Target, a GIY-YIG domain-containing protein from Planctomycetota: MKAELQKIIADFVKVAKLAEIKIELEDISIEFLNCPHTPPVDIPKGKIAVYAFFYNQNCLKVGQFGKKSKARYTSQHYNPNSSKSNLAKNILKHQNILSLSGLNNHNISEWIKTNTDRVNILIDTDFGKLVISLMEAFLHCRFDPVFDGSSVNNRC

Starting binder, a nanobody (VHH): QVQLQESGGGLVQPGGSLRLSCAASGDNFGRYQVGWYRQAPGHQRELVAVKLNRGFSTYTESVKGRFTISRDNARKMVYLQMNSLKPEDTAVYYCNAFLIIDDDEDDYMPDYWGQGTQVTVSS

This is the structural model for those sequences.
Amino acid sequence: MKAELQKIIADFVKVAKLAEIKIELEDISIEFLNCPHTPPVDIPKGKIAVYAFFYNQNCLKVGQFGKKSKARYTSQHYNPNSSKSNLAKNILKHQNILSLSGLNNHNISEWIKTNTDRVNILIDTDFGKLVISLMEAFLHCRFDPVFDGSSVNNRC
Amino acid sequence: QVQLQESGGGLVQPGGSLRLSCAASGDNFGRYQVGWYRQAPGHQRELVAVKLNRGFSTYTESVKGRFTISRDNARKMVYLQMNSLKPEDTAVYYCNAFLIIDDDEDDYMPDYWGQGTQVTVSS
């Protein structure tokens, strides 16, 4: 997992350079939150991020900080009742597809913390939203998340 | 709105093959994930196969290696190739379409179902 992710990030740097973006591997920080994990309390000052959730080596979700609010990074994906949270809701609705059962509104937050790995990929805010959006799109292609939204579903 | 109509069911001997087809109509079929479910008399409807994205398809254990789900978005078709059929595969098979909830979309996303096609495996 870790070595494979480092190769994927190196490949992103190659793609970014073809787009004439000045970014290097040392500009990209990777934080691993292996299960059981505590959700981040905040994003580091001056950073923007792409984050991803994994279960049984399948990527479940890719998201970016700053697309909506900080709450998506810290809390909303763990809470099935939060507005616009889709990870918890998708797991609850589609748990049979993951070969899971018994998940409900009362246990899903703890299940995500104890059963999923999370990766946060951070760059300085100064790189701007176009660079982080390119990274998110690249990682959608490489991770192929199970619970991508409707815009990604058209790849089939 | 998506409407689904299954076809290709029938009577087949054990060890035989069938290919189920599901014709979709309506807007934005390509946005939907697709699956097949089945229901035998006296049992609850159970998942058979689902295809979510390029790298994720899943099958109930009893059909792995024998059944294959596929789709053709240009023709708005979903298929289930069923090989090495067993009497235990006898059921009504339903085509299913659904959406994965997006961060920016409303939470209400109804599933769509066909009317079903009967598959009977007997000697």

Residues are numbered sequentially along each chain, not by an antibody scheme. The site includes a helical stretch of the target bearing K89, N90, K93, H94 and the hydrophobic I97 and L98, a strand around N58, and a mostly looped segment from D144 to C156. In the starting design, the first baseline, the binder's CDR2 lies against target I97, D144 and V146, while its acidic CDR3 pairs with target K61, R72, K89 and K93. All structures and effects on binding are computed, and none has been tested experimentally.

## Variant 1: I101->F

What happens when this CDR3 isoleucine becomes an aromatic residue?

Result: I101->F is predicted to weaken binding greatly. In the baseline, I101 rests against target N86, K89 and N90, and its backbone hydrogen-bonds to both asparagines. The variant has no reliable pose, so it is only an inference that the ring is too bulky for this close approach.

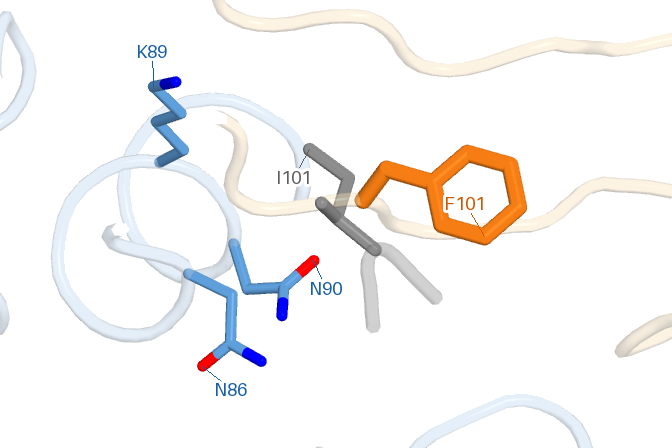
I101->F laid onto the baseline pose beside target N86, K89 and N90, with the old side chain gray, the new one orange and target residues blue. Here and below, any dashes link polar atoms that lie close in one sampled model; the discussion ignores those that don't recur across predictions.

## Variant 2: D104->E

Does it matter if an acidic CDR3 side chain grows by one methylene?

Result: D104->E comes out behind in the prediction. D104 only grazes target R72 and K84, and the glutamate variant cannot be placed with confidence. The charge is unchanged, and such faint contacts do not explain the loss.

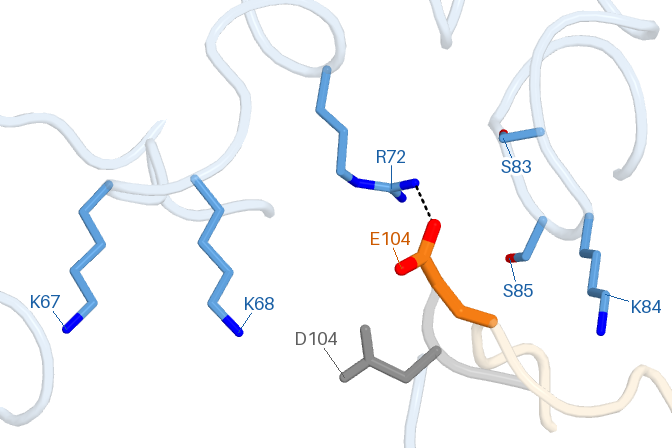
D104->E with nearby target residues, including R72, K84 and S85.

## Variant 3: R31->Y

How does the design fare with tyrosine replacing arginine in CDR1?

Result: R31->Y underperforms in silico. R31 sits at the fringe of the interface, brushing target N153 and N154. The mutation trades a flexible, charged side chain for a neutral ring, but no dependable pose emerges to show why that matters.

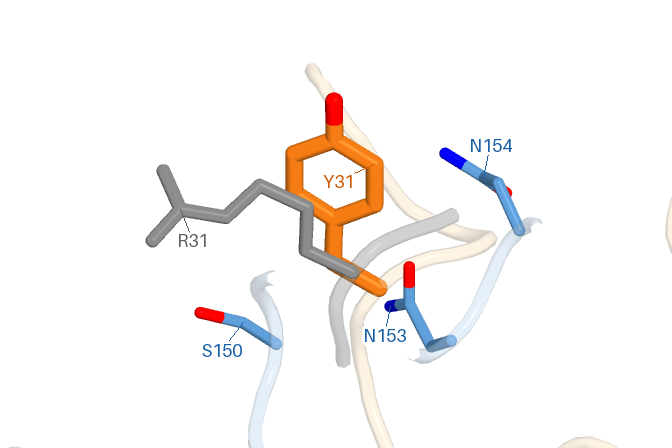
R31->Y near target S150, N153 and N154.

## Variant 4: N53->H

What follows from exchanging a CDR2 amide for an imidazole ring?

Result: With N53->H, the nanobody is less likely to bind, by the model. N53 lies against target D144 and hydrogen-bonds to the backbone of D144 and P145. Histidine can also form hydrogen bonds, but its size and geometry may not suit these partners. Its own placement is uncertain.

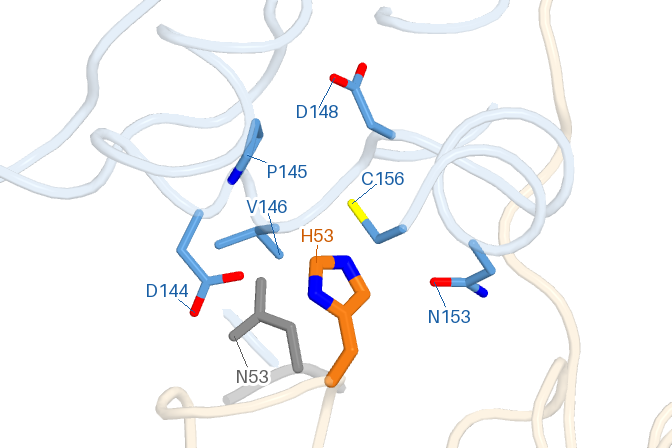
N53->H among target residues including D144, P145 and V146.

## Variant 5: I101->R

What does a long, positive side chain do at CDR3 position 101?

Result: I101->R is predicted to weaken binding, and the model settles on no clear pose. Arginine would bring positive charge to where isoleucine touches target K89, beside N86 and N90. Since phenylalanine also fares poorly, excess size may be the shared problem.

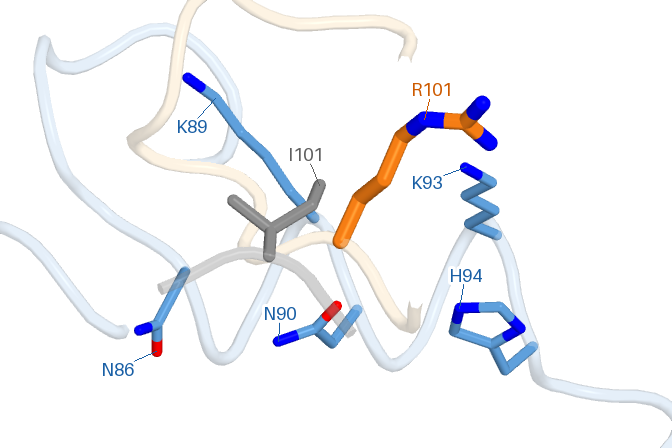
I101->R laid onto the baseline pose, with target N86, K89, N90, K93 and H94.

## Variant 6: Q33->Y

How does the prediction respond when a CDR1 glutamine becomes tyrosine?

Result: Q33->Y falls behind the baseline in the prediction. Q33 makes only glancing contact with target N153, and the variant lacks a trustworthy pose, so the cause is unclear. The starting design remains the baseline.

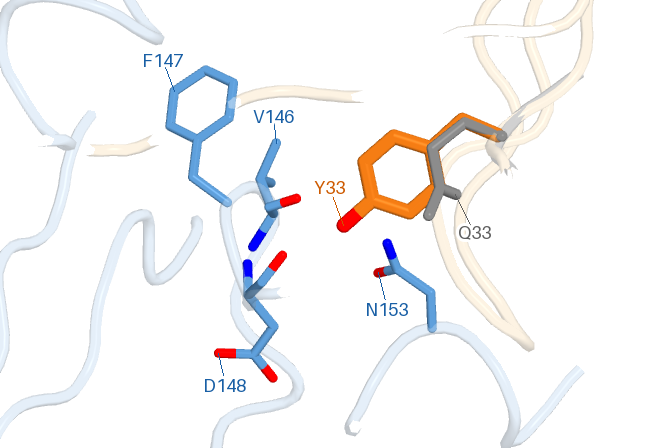
Q33->Y laid onto the baseline pose, near target V146, F147, D148 and N153.

## Variant 7: G55->T

What happens when a CDR2 glycine gains a small, polar, branched side chain?

Result: G55->T is predicted to strengthen binding greatly and becomes the baseline. The backbone of G55 hydrogen-bonds to target D144, whereas T55 bonds to target N58, whose amide is a natural partner for a hydroxyl.

The binder also shifts on the target. Its R31 now lies against target V152 and R155 and hydrogen-bonds to the R155 backbone. Binder N53 gives up its bond to target P145, and binder F56 leaves target I97 and V146. The gain may owe as much to this rearrangement as to threonine's own bond.

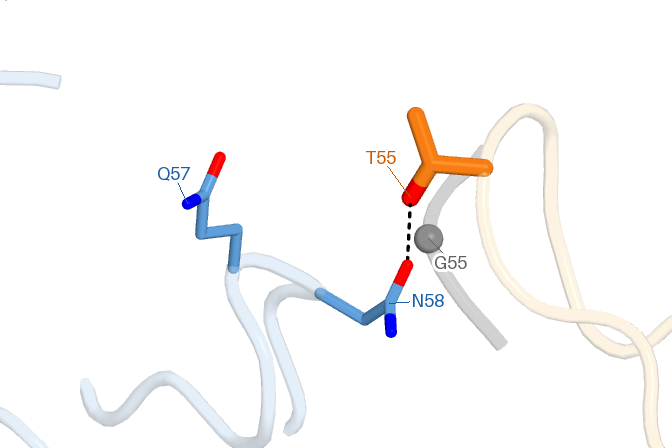
G55->T beside target Q57 and N58, with the previous binder laid onto the new pose.

## Variant 8: T55->R

How does arginine compare with threonine at the same CDR2 position?

Result: T55->R underperforms the new baseline in silico. R55 forms a salt bridge with target E4 in place of the bond to N58, and the pose moves again. Binder N53, F56 and F98 pick up target N58, Q57 and H94, respectively, but binder R31 loses its hold on target V152 and R155. The new contacts apparently do not repay that loss.

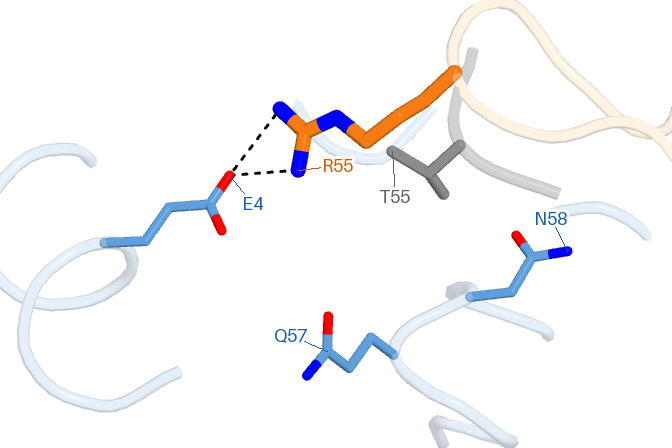
T55->R with target E4, Q57 and N58.

## Variant 9: Q33->P

What is the effect of proline at CDR1 position 33?

Result: Q33->P makes binding less likely, by the model. In the current baseline, Q33 hydrogen-bonds to the backbone of target V146. Proline has no donor to offer and only skims target S150.

As the pose shifts, binder R31 gains contact with target S150, and binder F98 and L99 with target H94. However, binder Y32, L52 and N53 lose target V152, L98 and C59, respectively, suggesting that the cost spreads across CDR1 and CDR2.

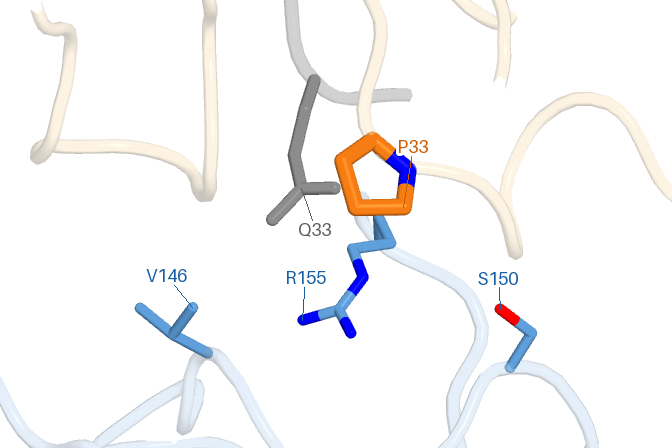
Q33->P near target V146, S150 and R155.

## Variant 10: Y32->D

What if the neighboring CDR1 tyrosine becomes aspartate?

Result: Y32->D comes out far behind in the prediction. Y32 leans on target V152, while aspartate finds no lasting partner, and the bond from binder Q33 to target V146 disappears too. A short, charged group is probably a poor substitute for a ring against valine's nonpolar surface.

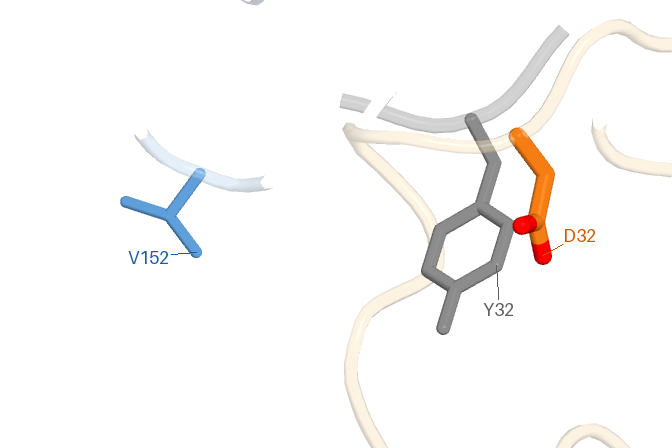
Y32->D beside target V152.

## Variant 11: R54->I

How does a hydrophobic residue fare in place of the CDR2 arginine?

Result: R54->I is predicted to weaken binding sharply. R54 hydrogen-bonds to the backbone of target C141 and R142, and engages target D144 through a salt bridge, close packing and a bond from its own backbone. Isoleucine merely touches target C156, and binder D104 also loses contact with target K84. This acidic, carbonyl-bearing spot appears to need arginine's charge and hydrogen-bond donors.

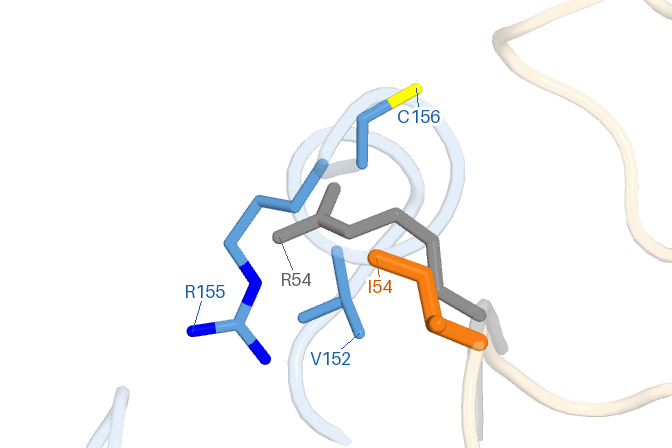
R54->I with target V152, R155 and C156, the baseline binder laid onto the variant's pose.

## Variant 12: L52->F

What comes of enlarging a hydrophobic CDR2 side chain?

Result: L52->F underperforms in silico. Either residue nestles against target I97, L98 and V146, so the differences lie nearby. Binder F56 gains target V146 but loses L60, and binder N53 loses its bond to the backbone of target C59. The larger ring may nudge its neighbors away from the target's strand.

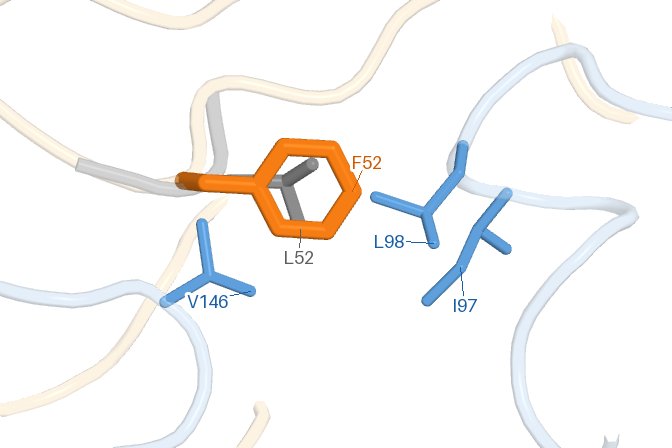
L52->F against target I97, L98 and V146.

## Variant 13: D103->P

What happens when proline replaces the aspartate at CDR3 position 103?

Result: D103->P comes out ahead in the prediction and joins G55->T in the baseline. Although D103 pairs with target K61 and R72 in the starting design, it has no stable partner after G55->T. Proline settles against target K89, N90 and K93, while binder D102 loses a salt bridge to target K61. The ring's fit against the helix, perhaps helped by a stiffer loop, seems to outweigh that loss.

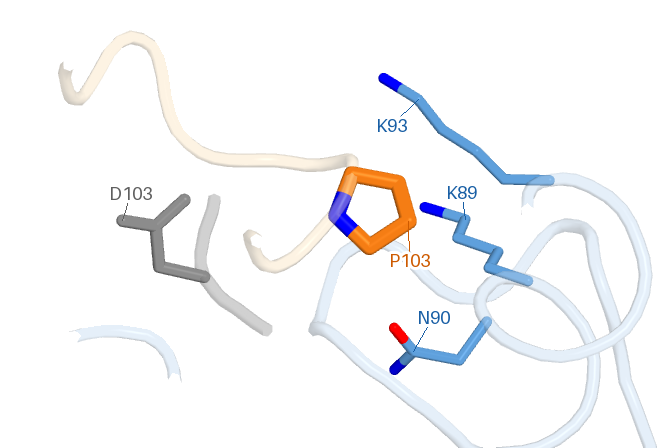
D103->P beside target K89, N90 and K93, with the previous binder laid onto the new pose.

## Variant 14: D107->P

What does the same exchange do farther along CDR3?

Result: D107->P leaves predicted binding about the same and is not carried forward. Neither residue makes persistent contact with the target in this pose. The contrast with position 103 suggests that proline's value there depends on having a surface to meet.

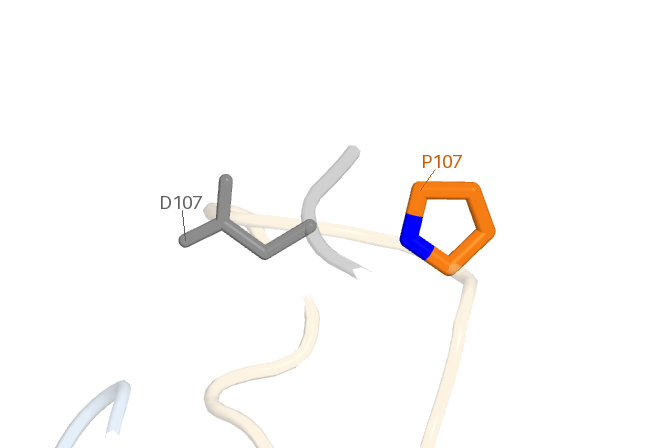
D107->P with the baseline binder laid onto the variant's pose and no target residue close enough to draw.

## Variant 15: I101->V

How does the design respond to a smaller side chain at CDR3 position 101?

Result: I101->V performs about level with the baseline in silico, and isoleucine stays. I101 now rests on target S150, whereas valine only brushes target N90, H94 and S150, so that packing seems to contribute little. The larger replacements were made in the starting design, where this position has different neighbors.

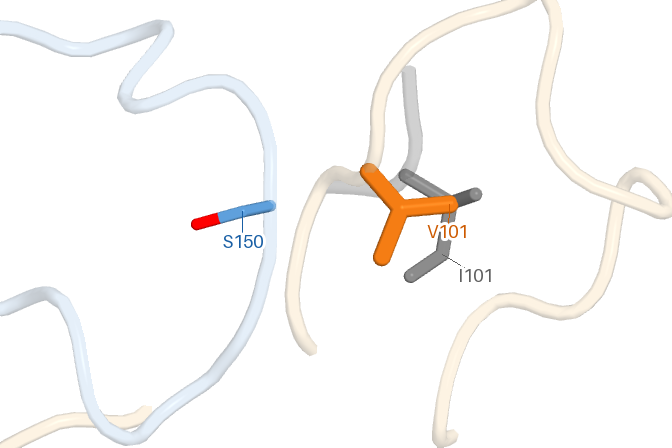
I101->V beside target S150.

## Variant 16: F56->A

What follows when the CDR2 phenylalanine becomes alanine?

Result: F56->A leaves the nanobody far less likely to bind, by the model. F56 fits among target Y55, N58, L60 and L98, and its backbone hydrogen-bonds to N58. Alanine retains only packing against N58. Binder R31 and Q33 also lose hydrogen bonds to target R155 and V146, and binder V50 parts from target I97. The ring probably steadies the wider interface by filling this largely hydrophobic patch.

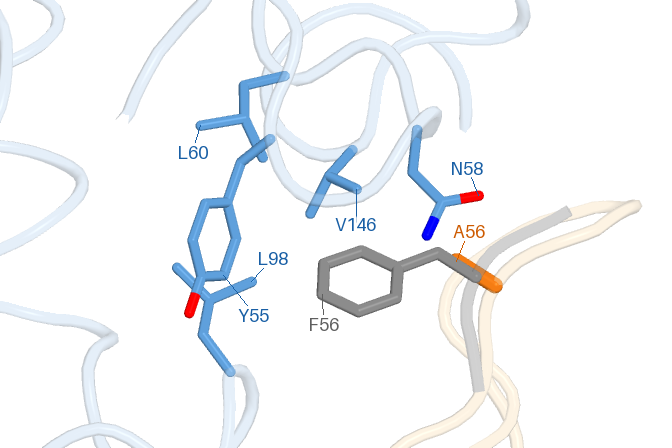
F56->A among target Y55, N58, L60, L98 and V146.

## The resulting design

The best design overall carries G55->T/D103->P: QVQLQESGGGLVQPGGSLRLSCAASGDNFGRYQVGWYRQAPGHQRELVAVKLNRTFSTYTESVKGRFTISRDNARKMVYLQMNSLKPEDTAVYYCNAFLIIDPDEDDYMPDYWGQGTQVTVSS

It comes out far ahead of the starting design in the prediction, with moderate confidence in its modeled interface.

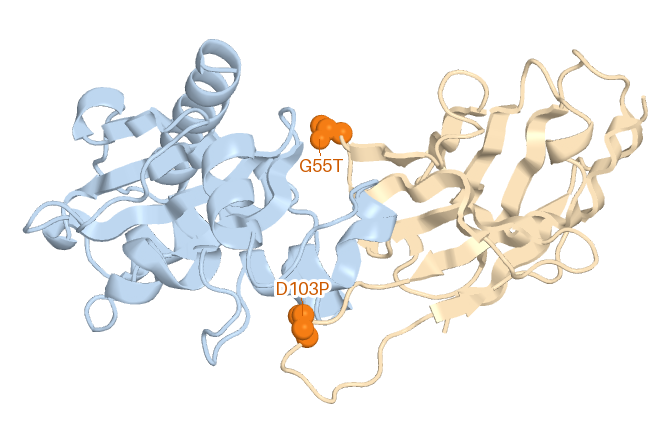
The whole final complex, with the target pale blue, the binder pale orange and the side chains of G55->T/D103->P as orange spheres.

## What this target wants from a binder

The predictions favor an interface built around the binder's CDR2. They prefer arginine at 54 for target D144 and the nearby backbone, an aromatic ring at 56 for target Y55, L60 and L98, and a small hydrogen-bonding threonine at 55 for target N58. Leucine suits position 52, against target I97 and V146, and asparagine suits 53, where it bonds to the target backbone.

In CDR1, they favor tyrosine at 32 against target V152, flanked by arginine at 31 and glutamine at 33, which reach the backbone of target R155 and V146. In CDR3, proline at 103 against the target helix is preferred to an unpaired aspartate, while valine at 101 and proline at 107 make little difference.

By the model, the main things to avoid are stripping the rings from binder positions 32 and 56 and making 54 hydrophobic. Extra bulk at 52, arginine at 55 and proline at 33 are also disfavored, as are larger residues at 53 and 101, at least in the starting pose. A new contact, even a salt bridge, is worth judging by what it displaces elsewhere in the interface.